Designing a small binder for an Alistipes protein-tyrosine kinase

How does a small helical protein cover a greasy patch surrounded by charge? This site on a protein-tyrosine kinase from Alistipes, whose sequence here may be just one domain, mixes nonpolar side chains with arginines and glutamates. Burying nonpolar surface is generally favorable, while burying a polar group costs hydration that a new partner must repay.

The target sequence is: MKTEGHINITEEPTGHRTVEVKNVENIWLTDFEIARLFDVFVVAVTSNIRAIYKSEALNKYDTHSIKTTPDGGFLELYNMEMIAALAFRLRSPQARAFRRWLTLRPQSKTILIRIPDAEDAERTTVS

The starting binder, 63 residues long, is: MLDLEGMSREEMRETISEAAFKAFKEFLKENGLSPKNFSPYRFAEDIREHAEEMVEEIEEAAQ

Co-folded model of the target and the binder:
Amino acid sequence: MKTEGHINITEEPTGHRTVEVKNVENIWLTDFEIARLFDVFVVAVTSNIRAIYKSEALNKYDTHSIKTTPDGGFLELYNMEMIAALAFRLRSPQARAFRRWLTLRPQSKTILIRIPDAEDAERTTVS
Amino acid sequence: MLDLEGMSREEMRETISEAAFKAFKEFLKENGLSPKNFSPYRFAEDIREHAEEMVEEIEEAAQ
Repeated sequence: MKTEGHINITEEPTGHRTVEVKNVENIWLTDFEIARLFDVFVVAVTSNIRAIYKSEALNKYDTHSIKTTPDGGFLELYNMEMIAALAFRLRSPQARAFRRWLTLRPQSKTILIRIPDAEDAERTTVS
Repeated sequence: MLDLEGMSREEMRETISEAAFKAFKEFLKENGLSPKNFSPYRFAEDIREHAEEMVEEIEEAAQ
């Protein structure tokens, strides 16, 4: 893929954790990779995925994919919607850092530089 | 970003819960994901628990 998805949670020497997220539409992780991301046991990830689907909090068709491997096996992958939902169910410093980052992040939809410069009159509608 | 000054503990929890839920939905929307995939009833408890964590951190920082 030319635009690979990337997500990482790193601890700074000060003890603060930073969240890096790029190309969100291309983020697909296995349960094991999610467990590494949030520093939890994989069983915590799989049990919560099961609970999320059982409660119908997320749609499996939209959040899950299967990738075949060259040896004839399968990898089950979960998109960023499931990963974010898991952050709210998992109990780890990394999951808490993700939740706080998400809650406090600036809203990108208010960035006016995306407004077409062809219509200066239209660019001033900020409420 | 959040103005919590003067709020009771319960008011802070509700304000943070609403901010977290809105931020989560906007995060998904900004990235082409559908926020309607959430069941509000089943996920609302998780968001409220997160808000409680943030309230506790704010109260501890104020001591």

All structures and outcomes are computed, with each change in binding reflecting how a structure prediction model rates that variant's interface.

Initially, the binder's first helix lies against target Met80, Phe88, Trp101, Leu102 and Thr103. Its second helix also meets target Phe88 and faces a series of arginines. Each step edits the current lead, the best design so far, and is compared with it.

Step 1 makes p.Asp46Asn and p.Glu53Ile in the second helix, and the predicted effect is negative. In the lead, these acids form salt bridges with target Arg89 and Arg99, respectively. The variant cannot be placed reliably. Lost charge pairing is a plausible cause, though either edit could be responsible.

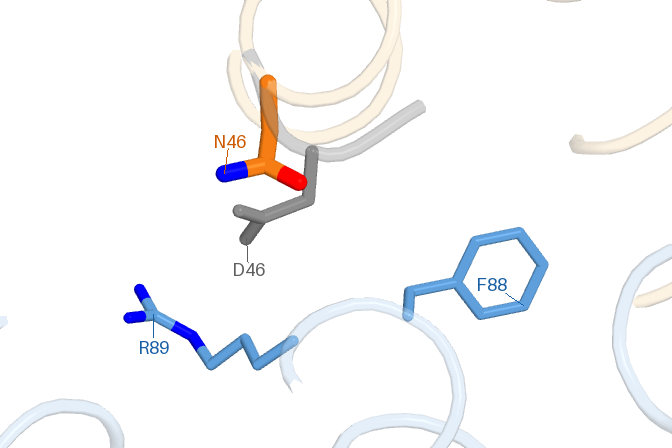
The p.Asp46Asn edit laid onto the earlier pose near target Phe88 and Arg89, with the old side chain gray, the new one orange and target residues blue. These views use one predicted model apiece and draw its polar contacts as dashes; some don't hold up in repeat predictions, and the text doesn't count them.

Step 2 pairs p.Ser34Lys with p.Phe38Val in the loop between the helices, and predicted affinity is about unchanged. Binder Ser34 only grazes target Glu81, and lysine finds no lasting partner. At binder position 38, one glancing contact replaces another, so little seems to be at stake. The starting design remains the lead.

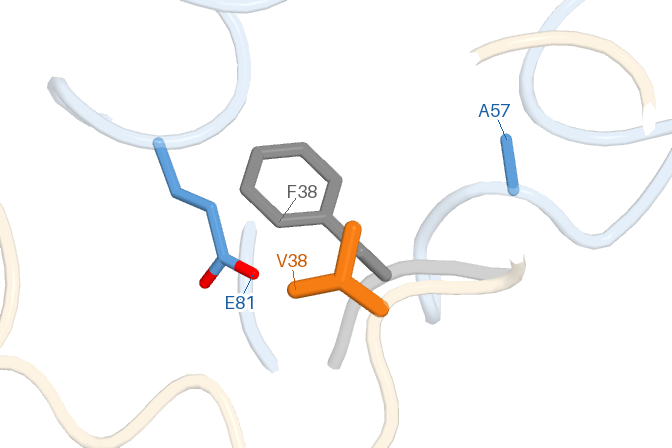
The p.Phe38Val edit near target Ala57 and Glu81, with the old binder laid onto the new pose.

With p.Glu30Gln and p.His50Thr, step 3 scores far below the lead. Binder Glu30, in the first helix, pairs with target Arg105. Binder His50, in the second, rests against target Phe88, Arg99 and Arg100 and hydrogen bonds to target Thr103. Glutamine lacks the charge and threonine the ring's reach, and either loss might explain why no dependable pose emerges.

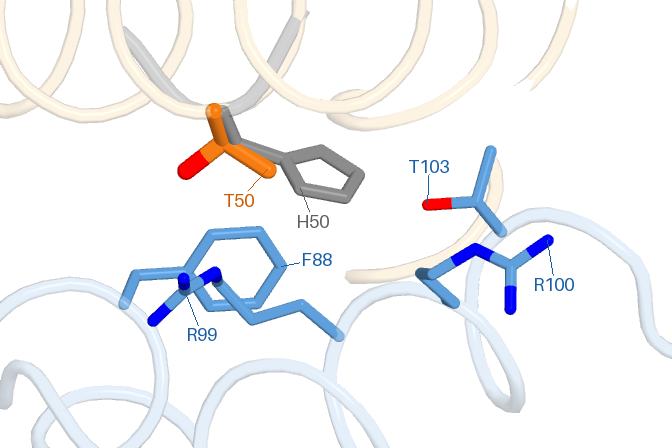
The p.His50Thr edit laid onto the earlier pose among target Phe88, Arg99, Arg100 and Thr103.

Step 4 tests p.Met1Ser, which ranks about level with the lead. Neither residue at this terminus holds a steady contact. Elsewhere, binder Arg42 gains a hydrogen bond to the backbone of target Ser55, while binder Ala23 leaves target Thr103. The edit is not kept.

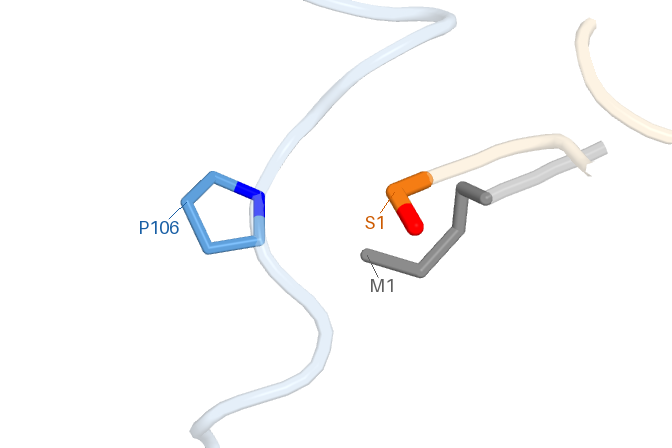
The p.Met1Ser edit near target Pro106.

Step 5 combines p.Glu14Lys, p.Glu26Asp and p.Glu49Arg, and predicted affinity increases. In the first helix, binder position 14 stays out of contact and Asp26 just brushes target Gln107. In the second, Arg49 replaces a salt bridge to target Arg91 with neighboring positive charges. These contacts do not explain the gain. All three edits enter the lead.

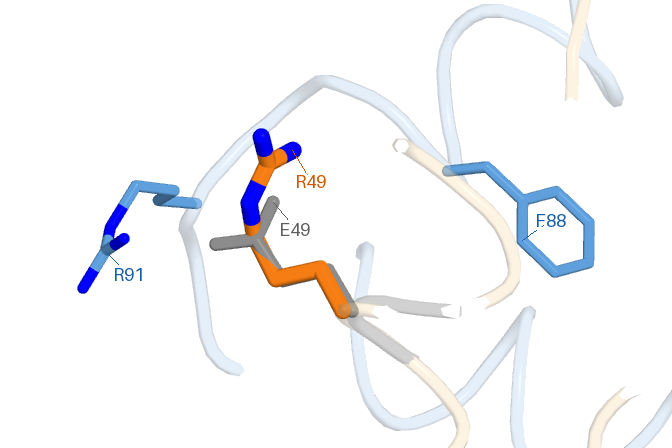
The p.Glu49Arg edit near target Phe88 and Arg91, with the old binder laid onto the new pose.

Step 6, p.Arg42Asp with p.Phe43Glu, ranks lower. Early in the second helix, binder Arg42 lies against target Glu56 and Ala57, hydrogen bonding to the former's backbone, while binder Phe43 covers target Ala85 and Phe88. Both acids make only faint contact. Aspartate cannot donate that bond and glutamate suits nonpolar surface poorly, so both may contribute.

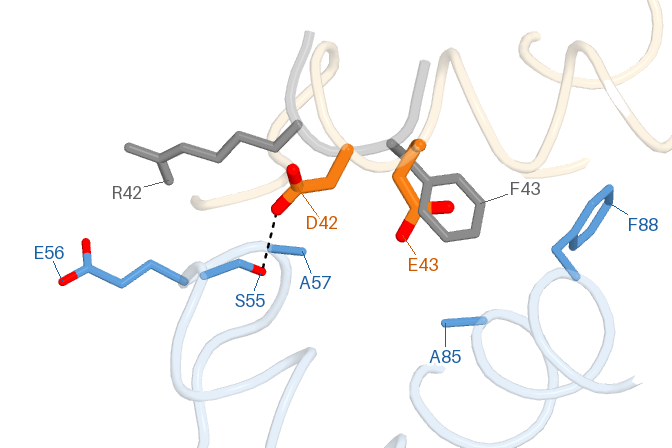
The p.Arg42Asp and p.Phe43Glu edits near target Ser55, Glu56, Ala57, Ala85 and Phe88.

Step 7 makes p.Phe27His alone, and the predicted effect is strongly negative. From the first helix, binder Phe27 fills a largely nonpolar site formed by target Val24, Met80, Trp101, Leu102 and Arg105. With histidine, the model finds no convincing arrangement. A smaller, more polar ring probably fills this space less well and costs more to dehydrate.

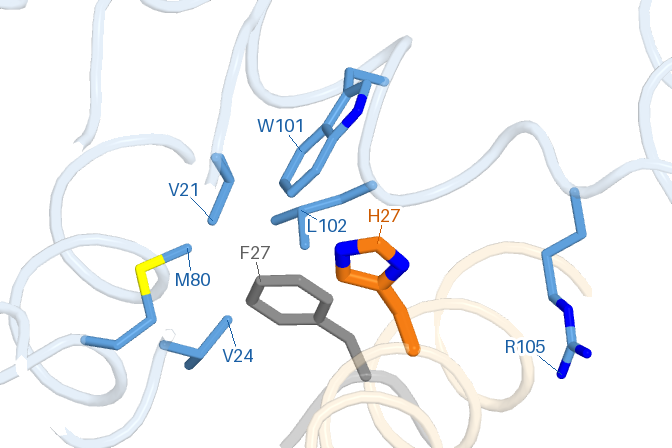
The p.Phe27His edit among target Val21, Val24, Met80, Trp101, Leu102 and Arg105.

In step 8, p.Leu4Arg and p.Leu28Asp sharply decrease predicted affinity. Binder Leu4, near the terminus, touches target Ile113, and binder Leu28, in the first helix, leans on target Glu81. The variant's placement is uncertain. Both edits put charge where hydrocarbon was, and the aspartate may also repel the target's glutamate.

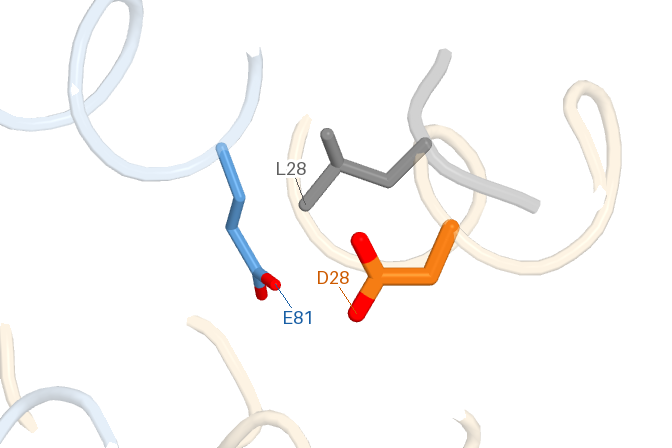
The p.Leu28Asp edit beside target Glu81.

Step 9 brings together p.Lys22Trp, p.His50Gln and p.Glu57Ala, and ranks far lower. In the lead, binder Lys22 contacts target Lys109, binder His50 meets target Phe88, Arg99 and Thr103, and binder Glu57 pairs with target Arg100. No reliable pose results. Losing the histidine ring echoes step 3, but the added bulk or missing acid could equally matter.

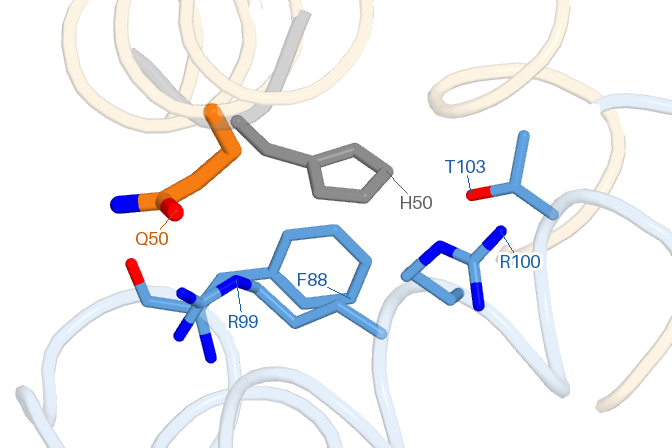
The p.His50Gln edit laid onto the earlier pose among target Phe88, Arg99, Arg100 and Thr103.

Step 10 is p.Phe24Gln in the first helix, and it scores above the lead. The binder's phenylalanine lies on target Ala84, Ala85 and Leu102, whereas glutamine lies on target Phe88 and Leu102. Binder Asn37 also loses contact with target Asn59. A slimmer side chain may let the helix settle more comfortably, even on nonpolar surface. The edit is carried forward.

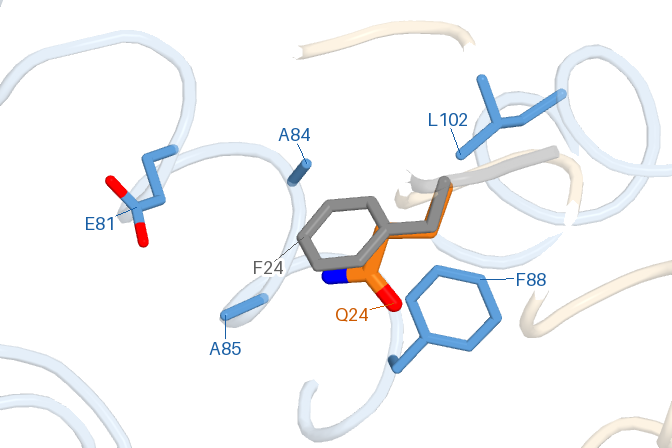
The p.Phe24Gln edit near target Glu81, Ala84, Ala85, Phe88 and Leu102.

Step 11 combines p.Met1Ser with p.Asp3Asn and is expected to enhance affinity. The binder's first residue moves from target Leu112 to Ile111, while its third has no stable partner before or after. This hardly explains the gain. The serine edit was neutral in step 4, but on a different lead, so the asparagine cannot take sole credit. Both are kept.

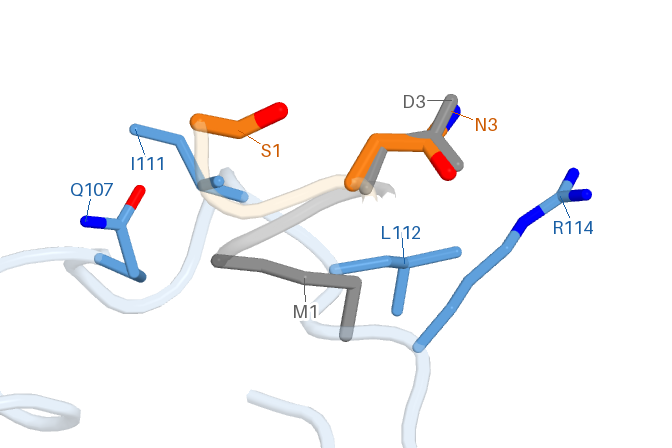
The p.Met1Ser and p.Asp3Asn edits near target Gln107, Ile111, Leu112 and Arg114, with the old binder laid onto the new pose.

For step 12, p.Asn31Phe with p.Arg42Lys, predicted affinity decreases. Binder position 31, in the first helix, touches target Val24 either way. Binder Lys42 hydrogen bonds to the backbone of target Ser55 and Glu56 but loses arginine's packing against the latter. Binder Glu57 gains a salt bridge to target Arg96. Extra polar contacts evidently guarantee nothing, and the cause remains unclear.

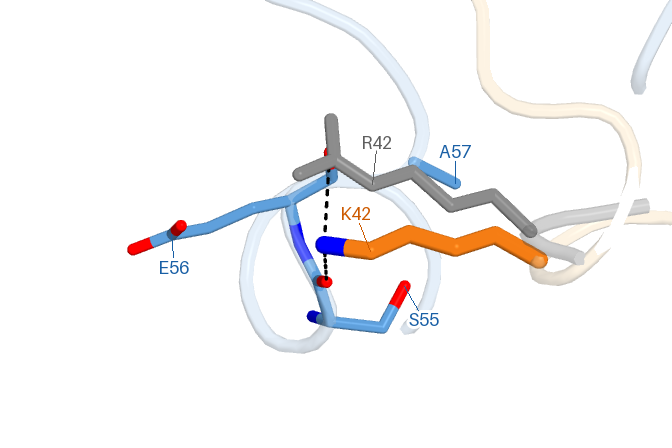
The p.Arg42Lys edit beside target Ser55, Glu56 and Ala57.

Step 13 introduces p.Leu2Asp and p.Asp46Leu, and scores far below the lead. Binder position 2 loses its light touch on target Leu104 and Gln107. Binder Leu46 still lies against target Phe88 and Arg89 but cannot form the salt bridge. The binder shifts, bringing its Ala19 onto target Ile111. Together with step 1, this suggests that the charge at binder position 46 matters, though neither step isolates it.

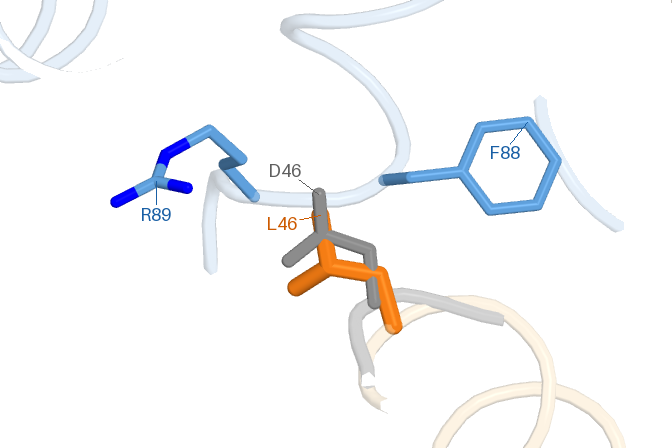
The p.Asp46Leu edit beside target Phe88 and Arg89.

Step 14 makes p.Ala23Asn and p.Gln24Thr, and the predicted effect is positive. Binder Ala23 simply rests on target Thr103 and Pro106, whereas asparagine hydrogen bonds to the target's Thr103 backbone and Gln107. Binder Thr24 only skims the surface its predecessor covered, while binder Ala20, Leu28 and Phe38 gain packing on target Phe88, Met80 and Ala85, respectively. New bonds and closer seating may both help. Both edits join the lead.

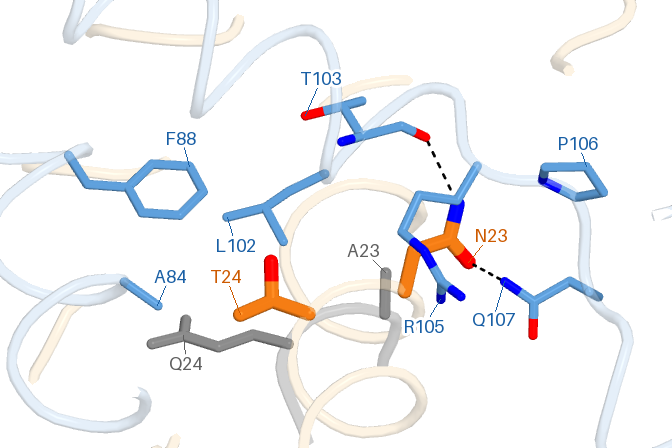
The p.Ala23Asn and p.Gln24Thr edits near target Ala84, Phe88, Leu102, Thr103 and Gln107.

Step 15 applies p.Ala20Glu, p.Leu28Met and p.Glu30Gln to the first helix, and predicted affinity decreases greatly. Binder Ala20 sits against target Phe88 and Thr103, where a long acid may not fit. The other edits alter packing on target Met80 and Glu81 and remove the charge facing target Arg105. Without a trustworthy pose, these explanations remain tentative.

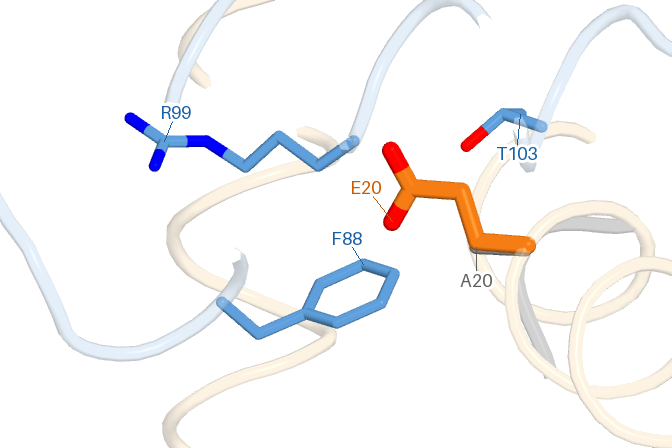
The p.Ala20Glu edit laid onto the earlier pose near target Phe88, Arg99 and Thr103.

Step 16, with p.Ser17Glu, p.Phe21Arg and p.Pro40Ser, scores about the same as the lead. None of these helical positions holds a lasting target contact before or after, which probably explains the tolerance. Binder Asn37 and Phe38 pick up contacts with target Ala57 and Ala84, respectively, without apparent benefit. The lead stays.

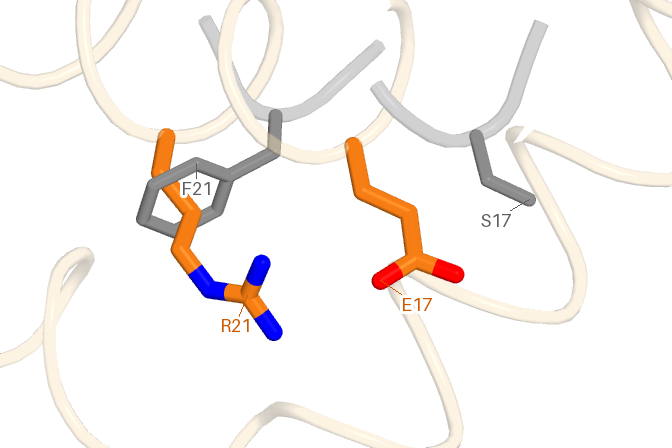
The p.Ser17Glu and p.Phe21Arg edits, with no target residue close enough to be drawn.

The predicted effect of step 17, p.Asn37Ala with p.Pro40Ser, is neutral. Binder Ala37 keeps the loop's contact with target Leu58 and adds packing and a backbone hydrogen bond to target Glu81, while binder Ser40 grazes target Ala57. However, binder Phe43 and Asp46 lose packing on target Leu58 and Arg89. Gains and losses may cancel, and neither edit is retained.

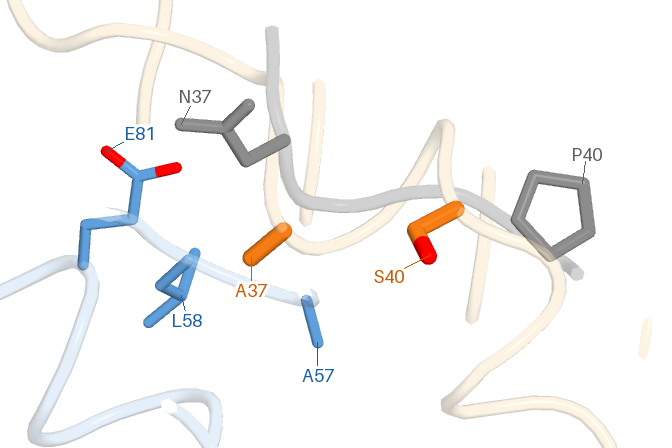
The p.Asn37Ala and p.Pro40Ser edits near target Ala57, Leu58 and Glu81, with the old binder laid onto the new pose.

Step 18 pairs p.Leu28His with p.Glu30Pro and is expected to reduce affinity greatly. Histidine puts a polar ring where leucine meets target Met80 and Glu81. Proline removes the acid paired with target Arg105 and, lacking a backbone NH, may distort the first helix. The model cannot settle on a placement.

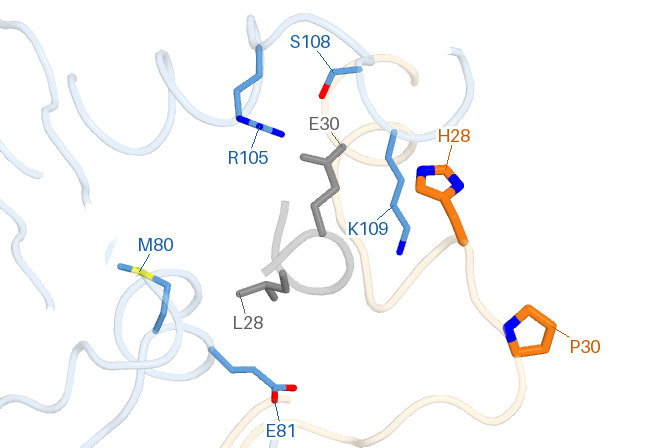
The p.Leu28His and p.Glu30Pro edits laid onto the earlier pose near target Met80, Glu81 and Arg105.

Step 19 makes p.Lys29Arg and p.Phe38Leu, leaving predicted affinity essentially unchanged. Binder position 29 remains free of steady contacts. In the loop, leucine rests on target Leu58 in place of phenylalanine's contacts with target Ala85 and Phe88. As in step 2, the ring appears dispensable. The lead is unchanged.

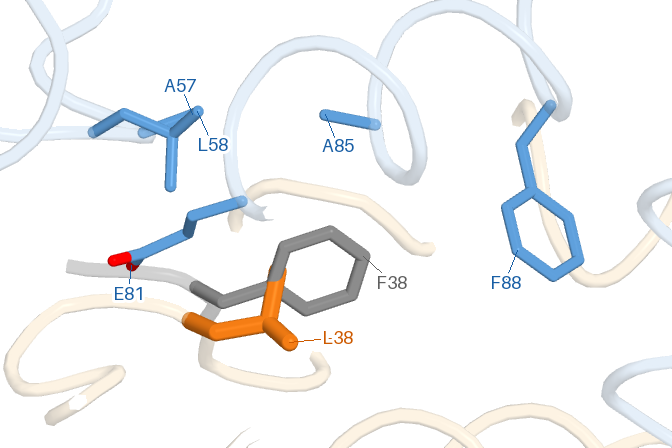
The p.Phe38Leu edit among target Ala57, Leu58, Glu81, Ala85 and Phe88.

The best design is therefore the one from step 14, which ranks far above the start and has a confidently predicted interface. It carries p.Met1Ser, p.Asp3Asn, p.Glu14Lys, p.Ala23Asn, p.Phe24Thr, p.Glu26Asp and p.Glu49Arg.

Its sequence is: SLNLEGMSREEMRKTISEAAFKNTKDFLKENGLSPKNFSPYRFAEDIRRHAEEMVEEIEEAAQ

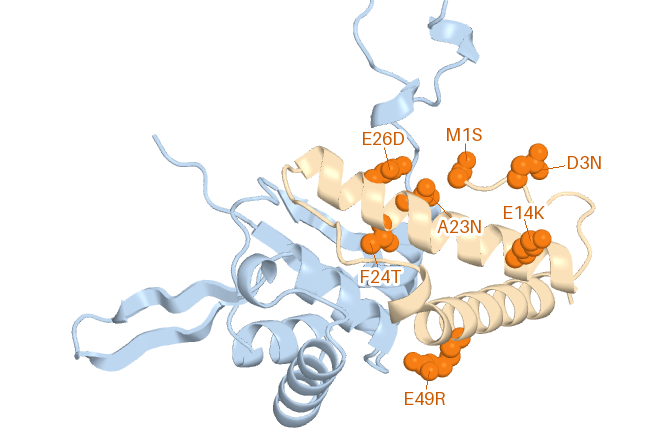
The whole final complex, with the target pale blue, the binder pale orange and side chains that differ from the start shown as orange spheres.

What does this target want? The predictions most clearly favor a large nonpolar ring at binder position 27, against target Met80, Trp101 and Leu102, and something slimmer than phenylalanine at binder position 24. The remaining preferences come from combined edits and are less certain. Around target Phe88, they favor a small residue at binder position 20, histidine at 50 and phenylalanine at nearby 43. They also favor binder Leu28 against target Met80, and side chains that hydrogen bond to the target backbone, as binder Asn23 and Arg42 do.

Around this center, the predictions favor acids at binder positions 30, 46, 53 and 57, facing target Arg105, Arg89, Arg99, Arg96 and Arg100. The salt bridge to target Arg91 appears expendable, and the binder's connecting loop tolerates several substitutions. The changes to avoid are removing those four acids, placing charge at binder positions 20, 28 or 43, putting proline within the first helix, and making the ring at binder position 27 more polar.